Researcher: The target is a CBM6 domain-containing protein from Pseudomonas, possibly just one domain of it: MSQPSSTANLLLNGDFTEEGQHWTPNSPEKARYEDGYCVLQAPGLITQDVTIASEGKFRFSVKMKTERGSACTAQVLLHPSWEMRRLDIGGGTPWSAHFVDFNVPAGTNKVSIKLEANDGPFDTYGSYFDDVKLEQR

The starting binder is a nanobody: EVQLQASGGGLVQPGGSLRLSCAASGIISDDYNGSWYRQAPGKQREVVATIIVSGIILYQDSVEGRFTISRDMAKNTVYLQMNSLKPEDTAVYFCNAKDTFYGQPKYWGQGTQVTVSS

The two are predicted to dock like this:
């Protein structure tokens, strides 16, 4: 758990300062962890599940970068409703911050976060993620 | 199980155009990415174009400006408009629809042959 605050990040290791700890890859060889960010090769993905104790307004945010020929997705999936929110970038987009605000309805017990490098015409590492946060607002 | 079938290929002169269609048999969610691949004799299969769920489009350098990928969500169909065709575009063309929530559902069924020759 990160330091307590009114807007504490519910995700662990969202800044990748602990390499891939707390993130589950589909294919470990498709994920690399630099000091302070994650790099995925298509079609790689990493996930983290978070137990939710309260309903209300939440924000999912992430910094993302893609190389030319790459596209990536950061996704929030609510359980058990299967409501989903996504953030996509592609086509040589420099580091930029993205967020989505959403309501977590009563009965939600888990949120799955997925960071994914989408298929594209180049199969090199080209999808970058940093500062991944899930915060109640 | 989803099966994908590419169609619309044929024999065309250099500089000509073709429009390929990729129709899915079965149920595809609205949350999928569409891709076109091609394979020429003796070469590895390569991605030509991809359209992701949000509408972001990626092209291989050799086709950018000549090929256009598009999608009709209502028909679960992905298209590839190929203009200014060159002999090096000769290949079997295949399509793929990848559901972003689930594993890789890819079966390489029959593609459609595109031949560019004088």
């Amino acid at each position: 758990m990160s330091q307590p605050s009114s807007t504490a990040n519910l995700l662990l290791n969202g800044d990748f300062t602990e390499e891939g700890q707390h993130w589950t890859p589909n294919s470990p060889e498709k994920a690399r962890y630099e000091d302070g960010y994650c790099v995925l090769q298509a079609p790689g993905l990493i996930t983290q599940d978070v137990t939710i104790a309260s309903e209300g307004k939440f924000r999912f945010s992430v910094k993302m970068k893609t190389e030319r020929g790459s596209a990536c997705t950061a996704q929030v999936l609510l359980h058990p409703s299967w409501e989903m929110r996504r953030l996509d970038i592609g086509g040589g987009t420099p580091w930029s911050a993205h967020f989505v605000d959403f309501n977590v309805p009563a009965g939600t017990n888990k949120v799955s976060i997925k960071l994914e490098a989408n298929d594209g015409p180049f199969d090199t590492y080209g999808s970058y993620f940093d500062d991944v946060k899930l915060e109640q607002r | 199980e989803v099966q994908l079938q590419a169609s619309g290929g044929g024999l065309v002169q250099p500089g000509g155009s073709l429009r390929l269609s990729c129709a899915a048999s079965g149920i595809i969610s609205d949350d999928y990415n569409g891709s076109w691949y091609r394979q020429a004799p003796g070469k590895q299969r390569e991605v030509v174009a991809t359209i992701i769920v949000s509408g972001i489009i990626l092209y291989q350098d050799s086709v950018e400006g000549r090929f256009t990928i598009s999608r009709d969500m209502a028909k679960n169909t992905v298209y590839l408009q190929m203009n200014s065709l060159k002999p090096e575009d000769t290949a079997v063309y295949f399509c793929n629809a990848k559901d972003t929530f689930y594993g890789q559902p890819k079966y390489w069924g029959q593609g459609t042959q595109v031949t560019v020759s004088s």

How does it sit?

Modeller: These structures and binding effects are model predictions, and experiments might show otherwise. Numbering runs sequentially along each chain, without an antibody scheme. The binder's CDR2 lies across target strand residues R86 to G90, while CDR3 reaches target Q75, L77, M84, K114 and E116. In the framework, V47 rests on target G120 and P121, and D61 and E64 pair with target R68. Each design makes replacements in the template, the best binder so far, and is compared with it.

Researcher: Take D31→E/L58→K. In CDR1, D31 forms a salt bridge with target R86, and in CDR2, L58 lies against target G69, S70, A71 and P121.

Modeller: This is expected to hurt badly. No reliable pose emerges, so new contacts cannot be read. Lysine may suit that small, uncharged patch poorly, but either replacement could be responsible.

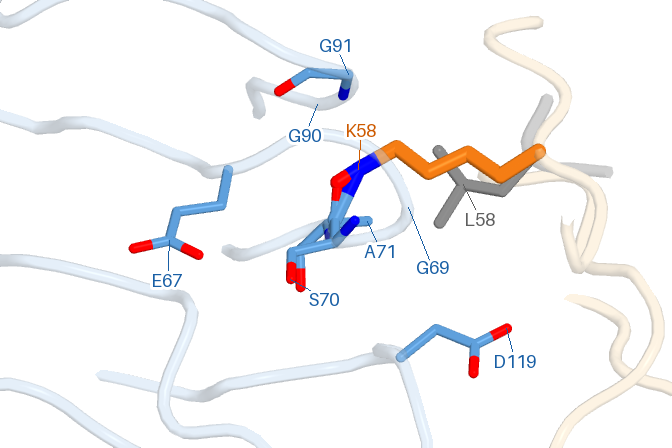
L58→K near target G69, S70 and A71, with the old side chain gray, the new one orange and target residues blue. Here and below, any dashes link polar atoms that lie close in one sampled model; the text counts only contacts that most of the models share.

Researcher: What about N33→D/Y102→I? N33 hydrogen-bonds to target N118, and Y102 in CDR3 only grazes target W82.

Modeller: The pair is computed to be favorable and becomes the template. D33 forms a salt bridge with target R86. I102 settles against target L45, T73, Q75, K114 and E116, its backbone hydrogen-bonding to Q75 and K114. The compact, branched side chain probably fits this strand surface better than a ring.

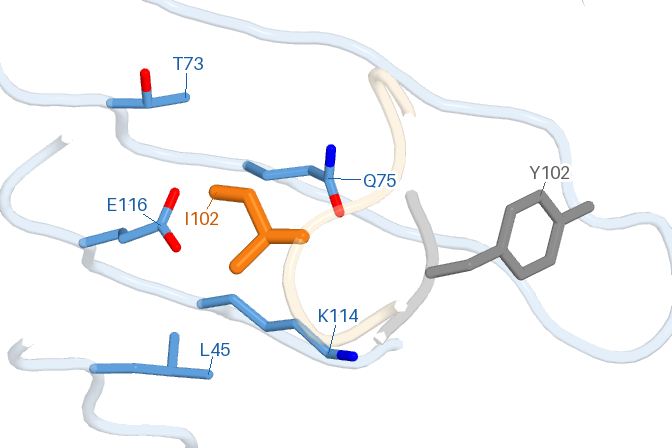
Y102→I among target L45, T73, Q75, K114 and E116, with the old binder overlaid on the new pose.

Researcher: And I52→M/L58→I? Here I52 touches target D88 and N118, and L58 touches target S70 and P121.

Modeller: These are expected to help, and both carry forward. M52 keeps only the D88 contact, while I58 covers target G69, S70, A71 and G90. Isoleucine's branch near the backbone may suit these small residues.

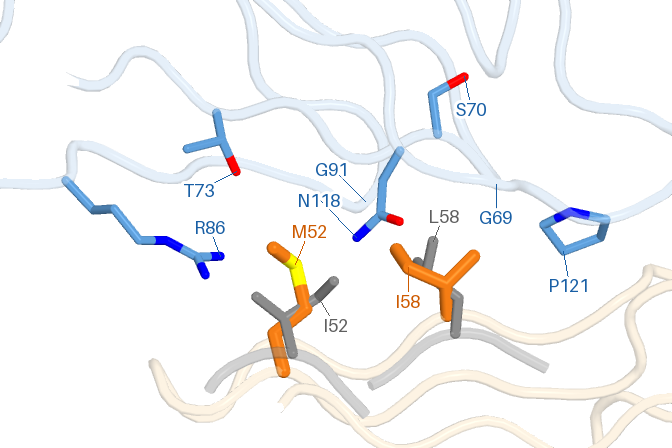
I52→M/L58→I near target G69, S70, N118 and P121.

Researcher: I56 rests on target D88 and I89, and Q104 brushes target W82. What does I56→D/Q104→N do?

Modeller: It is computed to be strongly unfavorable. The pose moves, D56 hardly reaches target D88, and N104 has no stable partner. Swapping a hydrophobic contact for an acid beside another acid is a plausible cause.

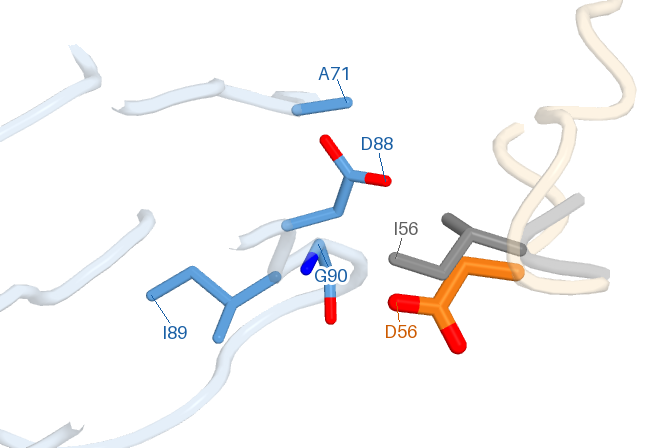
I56→D beside target D88, I89 and G90.

Researcher: Consider M52→I/T100→E/K106→R. M52 touches target D88. T100 leans on target R86 and makes backbone hydrogen bonds to Q75 and R86, while K106 pairs with target D119.

Modeller: Together they are expected to help, giving a new template. I52 regains target N118. E100 keeps the backbone bonds and reaches target M84, and R106 keeps the salt bridge. Added packing may explain the gain, though no single replacement can be credited.

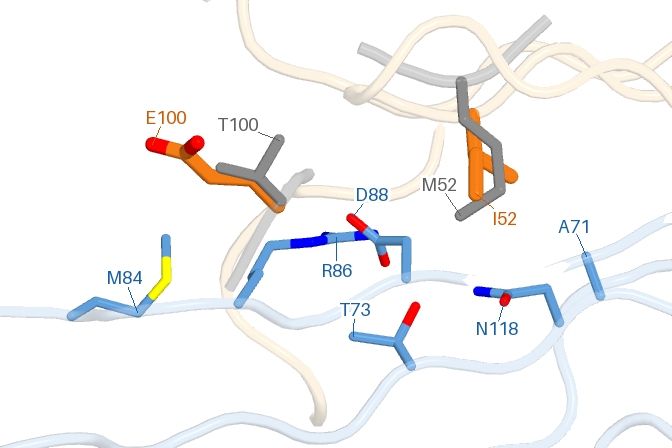
M52→I/T100→E near target M84, R86, D88 and N118.

Researcher: How does Y32→L/F101→Y fare? Y32 has no lasting contact, and F101 sits against target L77, W82 and M84.

Modeller: The result is computed to be unfavorable. L32 also lacks a partner, while Y101 keeps the packing and adds a hydrogen bond to the backbone of target W82. These contacts do not explain the loss.

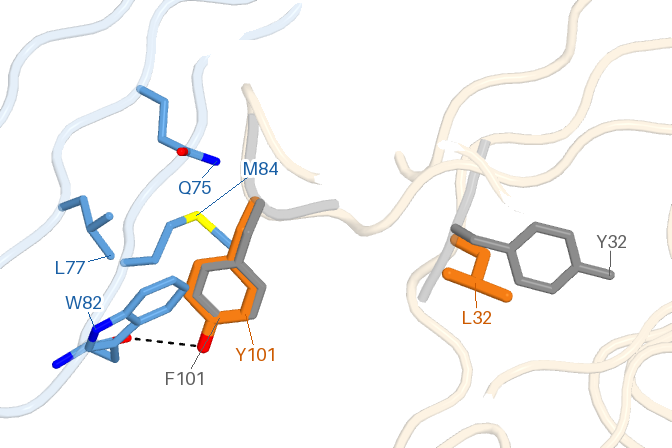
Y32→L/F101→Y, with target L77, W82 and M84.

Researcher: In CDR2, T50 touches target D119 and hydrogen-bonds to its backbone, and S54 lies against target D88. What of T50→I/S54→T?

Modeller: That is expected to hurt. T54 hydrogen-bonds to D88, but I50 keeps only the packing against D119. Losing threonine's hydroxyl there may outweigh the new bond.

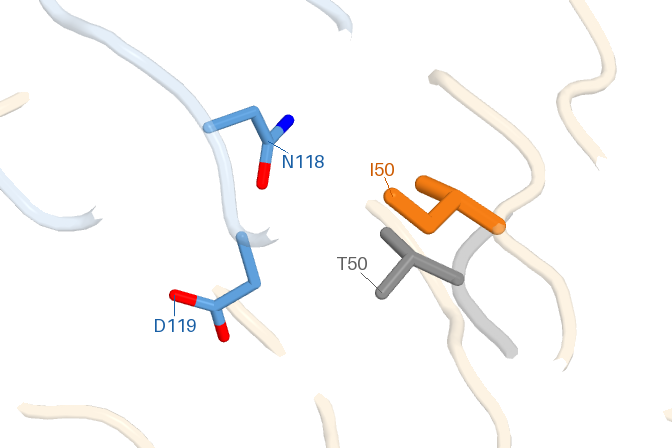
T50→I beside target N118 and D119.

Researcher: And I52→M/I58→L? I52 contacts target D88 and N118, and I58 covers target G69, S70 and A71.

Modeller: This combination is computed to be unfavorable. M52 trades N118 for A71, and L58 touches A71 and P121, leaving G69 and S70. Both comparisons of leucine with isoleucine at 58 favor the design with isoleucine, although position 52 changes each time.

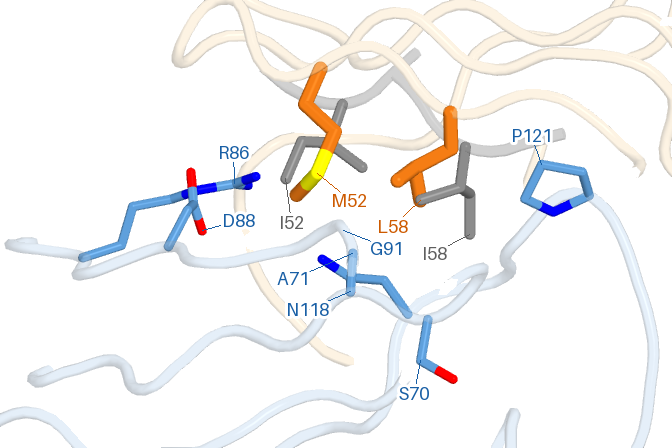
I52→M/I58→L near target S70, A71, D88 and P121.

Researcher: In CDR3, N96 skims target D119, and R106 forms a salt bridge with it. What happens with N96→D/R106→P?

Modeller: They are expected to hurt. D96 brings negative charge close to D119, and P106 loses contact. Exchanging attraction for repulsion is the likely reason.

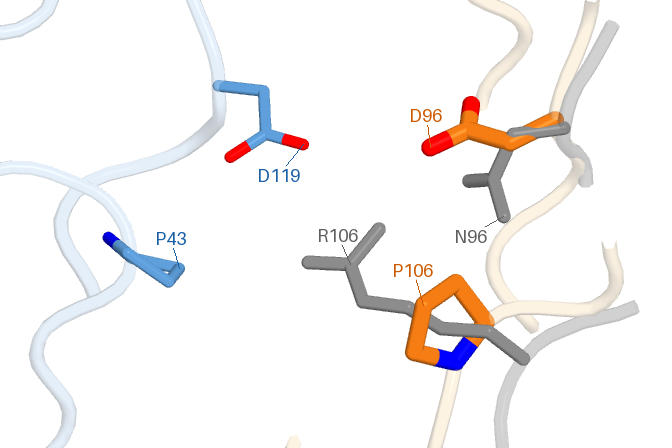
N96→D/R106→P near target P43 and D119.

Researcher: D33 pairs with target R86. E100 touches target M84 and bonds through its backbone to Q75 and R86. What about D33→E/E100→D?

Modeller: Swapping the acids is computed to be unfavorable. E33 hydrogen-bonds to target N118 and the D119 backbone, but lies near the charges of E116 and D119. D100 gains salt bridges to target R86 and K114, yet also approaches E116 and loses its backbone bonds. Side-chain length probably decides which charges each acid meets.

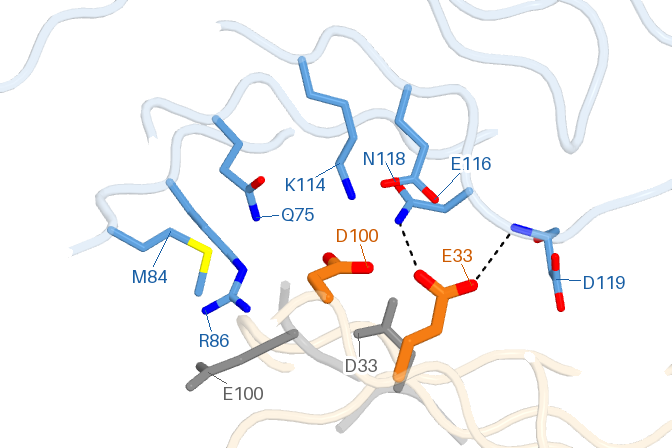
D33→E/E100→D among target R86, K114, E116 and D119.

Researcher: Take T50→Y/S54→R/F101→L. T50 bonds to the target's D119 backbone, S54 touches its D88, and F101 covers its L77, W82 and M84.

Modeller: The set is expected to hurt severely. Y50 touches target A71 and D119 without that bond, R54 scarcely meets D88, and L101 loses M84. Crowding in CDR2 and thinner hydrophobic coverage could both contribute.

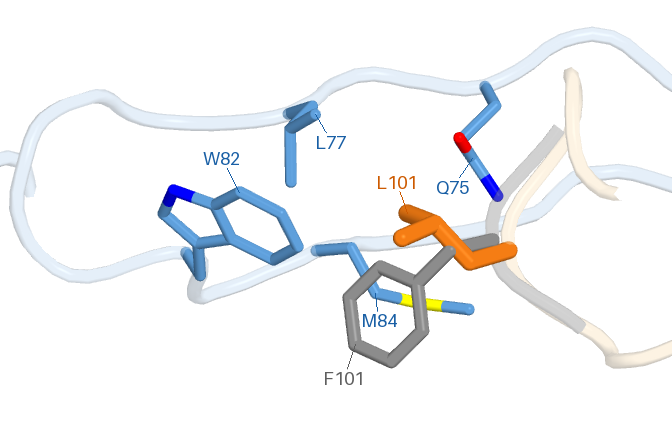
F101→L against target L77, W82 and M84.

Researcher: And I56→Q/E100→S? I56 spans target D88, I89 and G90, and E100 rests on target M84 alongside its backbone bonds.

Modeller: This is computed to be highly unfavorable, and the binder shifts. S100 retains the backbone bonds but loses M84, and Q56 only brushes D88. Neutral glutamine loses the packing just as aspartate does, suggesting that 56 needs hydrophobic bulk.

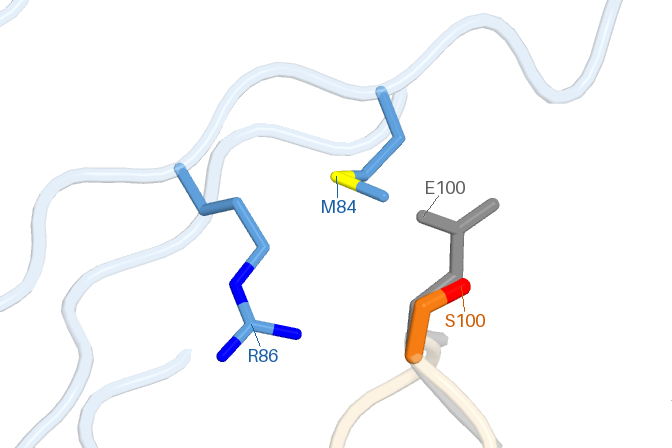
E100→S near target M84 and R86.

Researcher: What does Y59→L/K98→Y/I102→W do? Y59 grazes target P121, K98 pairs with target E116, and I102 nestles among target L45, T73, Q75, K114 and E116.

Modeller: It is expected to hurt greatly. L59 remains peripheral, Y98 replaces the salt bridge with hydrogen bonds to target K114 and E116, and W102 holds no stable contact. Tryptophan may be too bulky for isoleucine's place.

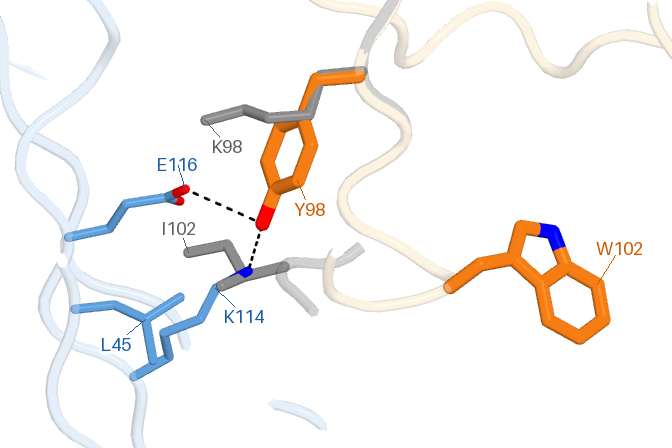
K98→Y/I102→W near target L45, K114 and E116, with the old binder overlaid on the new pose.

Researcher: Consider V53→E/S54→Y/I102→H. V53 touches target R86, S54 touches target D88, and I102 occupies that same strand site.

Modeller: These are computed to be very unfavorable. E53 pairs with R86 but sits near D88's like charge, and Y54 loses contact. H102 merely grazes target W82, as tyrosine does, so rings seem to fit poorly at 102.

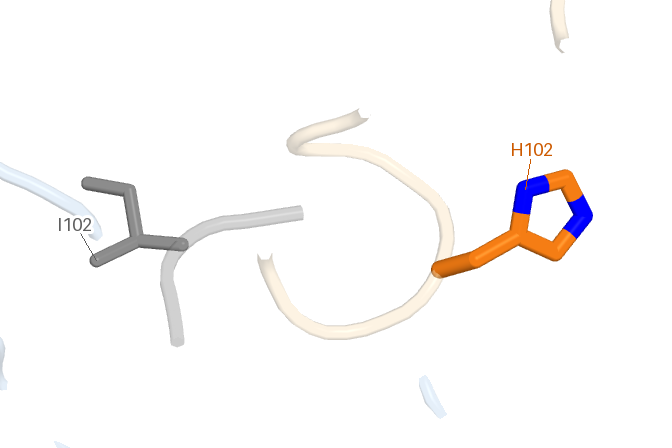
I102→H, with the old binder overlaid on the new pose.

Researcher: And T50→I/G103→F? T50 has its hydrogen bond to the target's D119 backbone, and G103 lightly touches target L45 and K114.

Modeller: The pair is expected to hurt. F103 gains packing against target L77, W82 and K114, but I50 again lacks the bond. That loss may matter, though position 50 never changes alone.

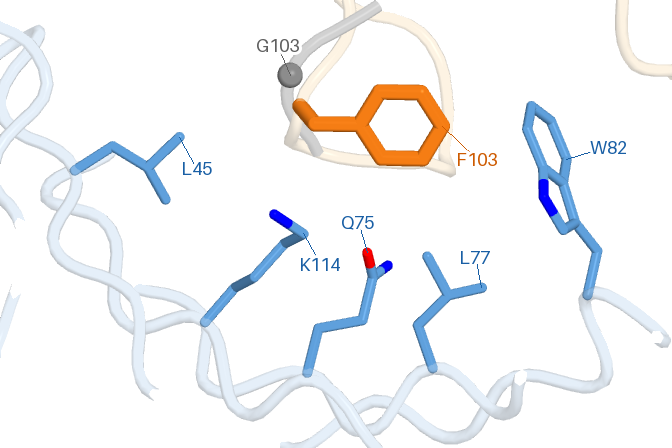
G103→F near target L77, W82 and K114.

Researcher: Which design is best overall?

Modeller: The template carrying N33→D/L58→I/T100→E/Y102→I/K106→R is computed to be far more favorable than the start, with moderate confidence in its interface. Its sequence is: EVQLQASGGGLVQPGGSLRLSCAASGIISDDYDGSWYRQAPGKQREVVATIIVSGIIIYQDSVEGRFTISRDMAKNTVYLQMNSLKPEDTAVYFCNAKDEFIGQPRYWGQGTQVTVSS

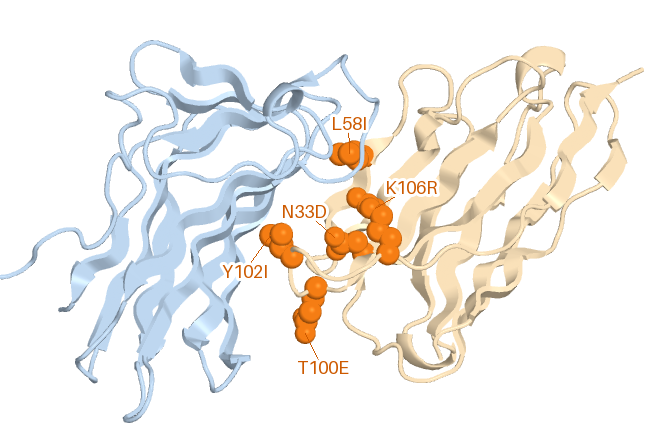
The whole final complex, with the target pale blue, the binder pale orange and side chains differing from the start as orange spheres.

Researcher: What does this target want from a binder?

Modeller: The predictions favor branched hydrophobic side chains on its strands and adjoining loops: binder I102 near target T73 and Q75, I52 and I56 around target D88, and I58 over target G69 to A71. Binder F101 covers the L77, W82 and M84 patch, with E100 bonding through its backbone nearby. Small hydroxyl side chains suit 50 and 54.

They also favor matched charges: binder D33 with target R86, D61 with R68, K98 with E116, and R106 with D119. Most replacements come in groups, so individual roles are inferences, but the pattern argues against rings at 102, polar residues at 56, bulk at 50 or 54, and acids crowding target D88, E116 or D119.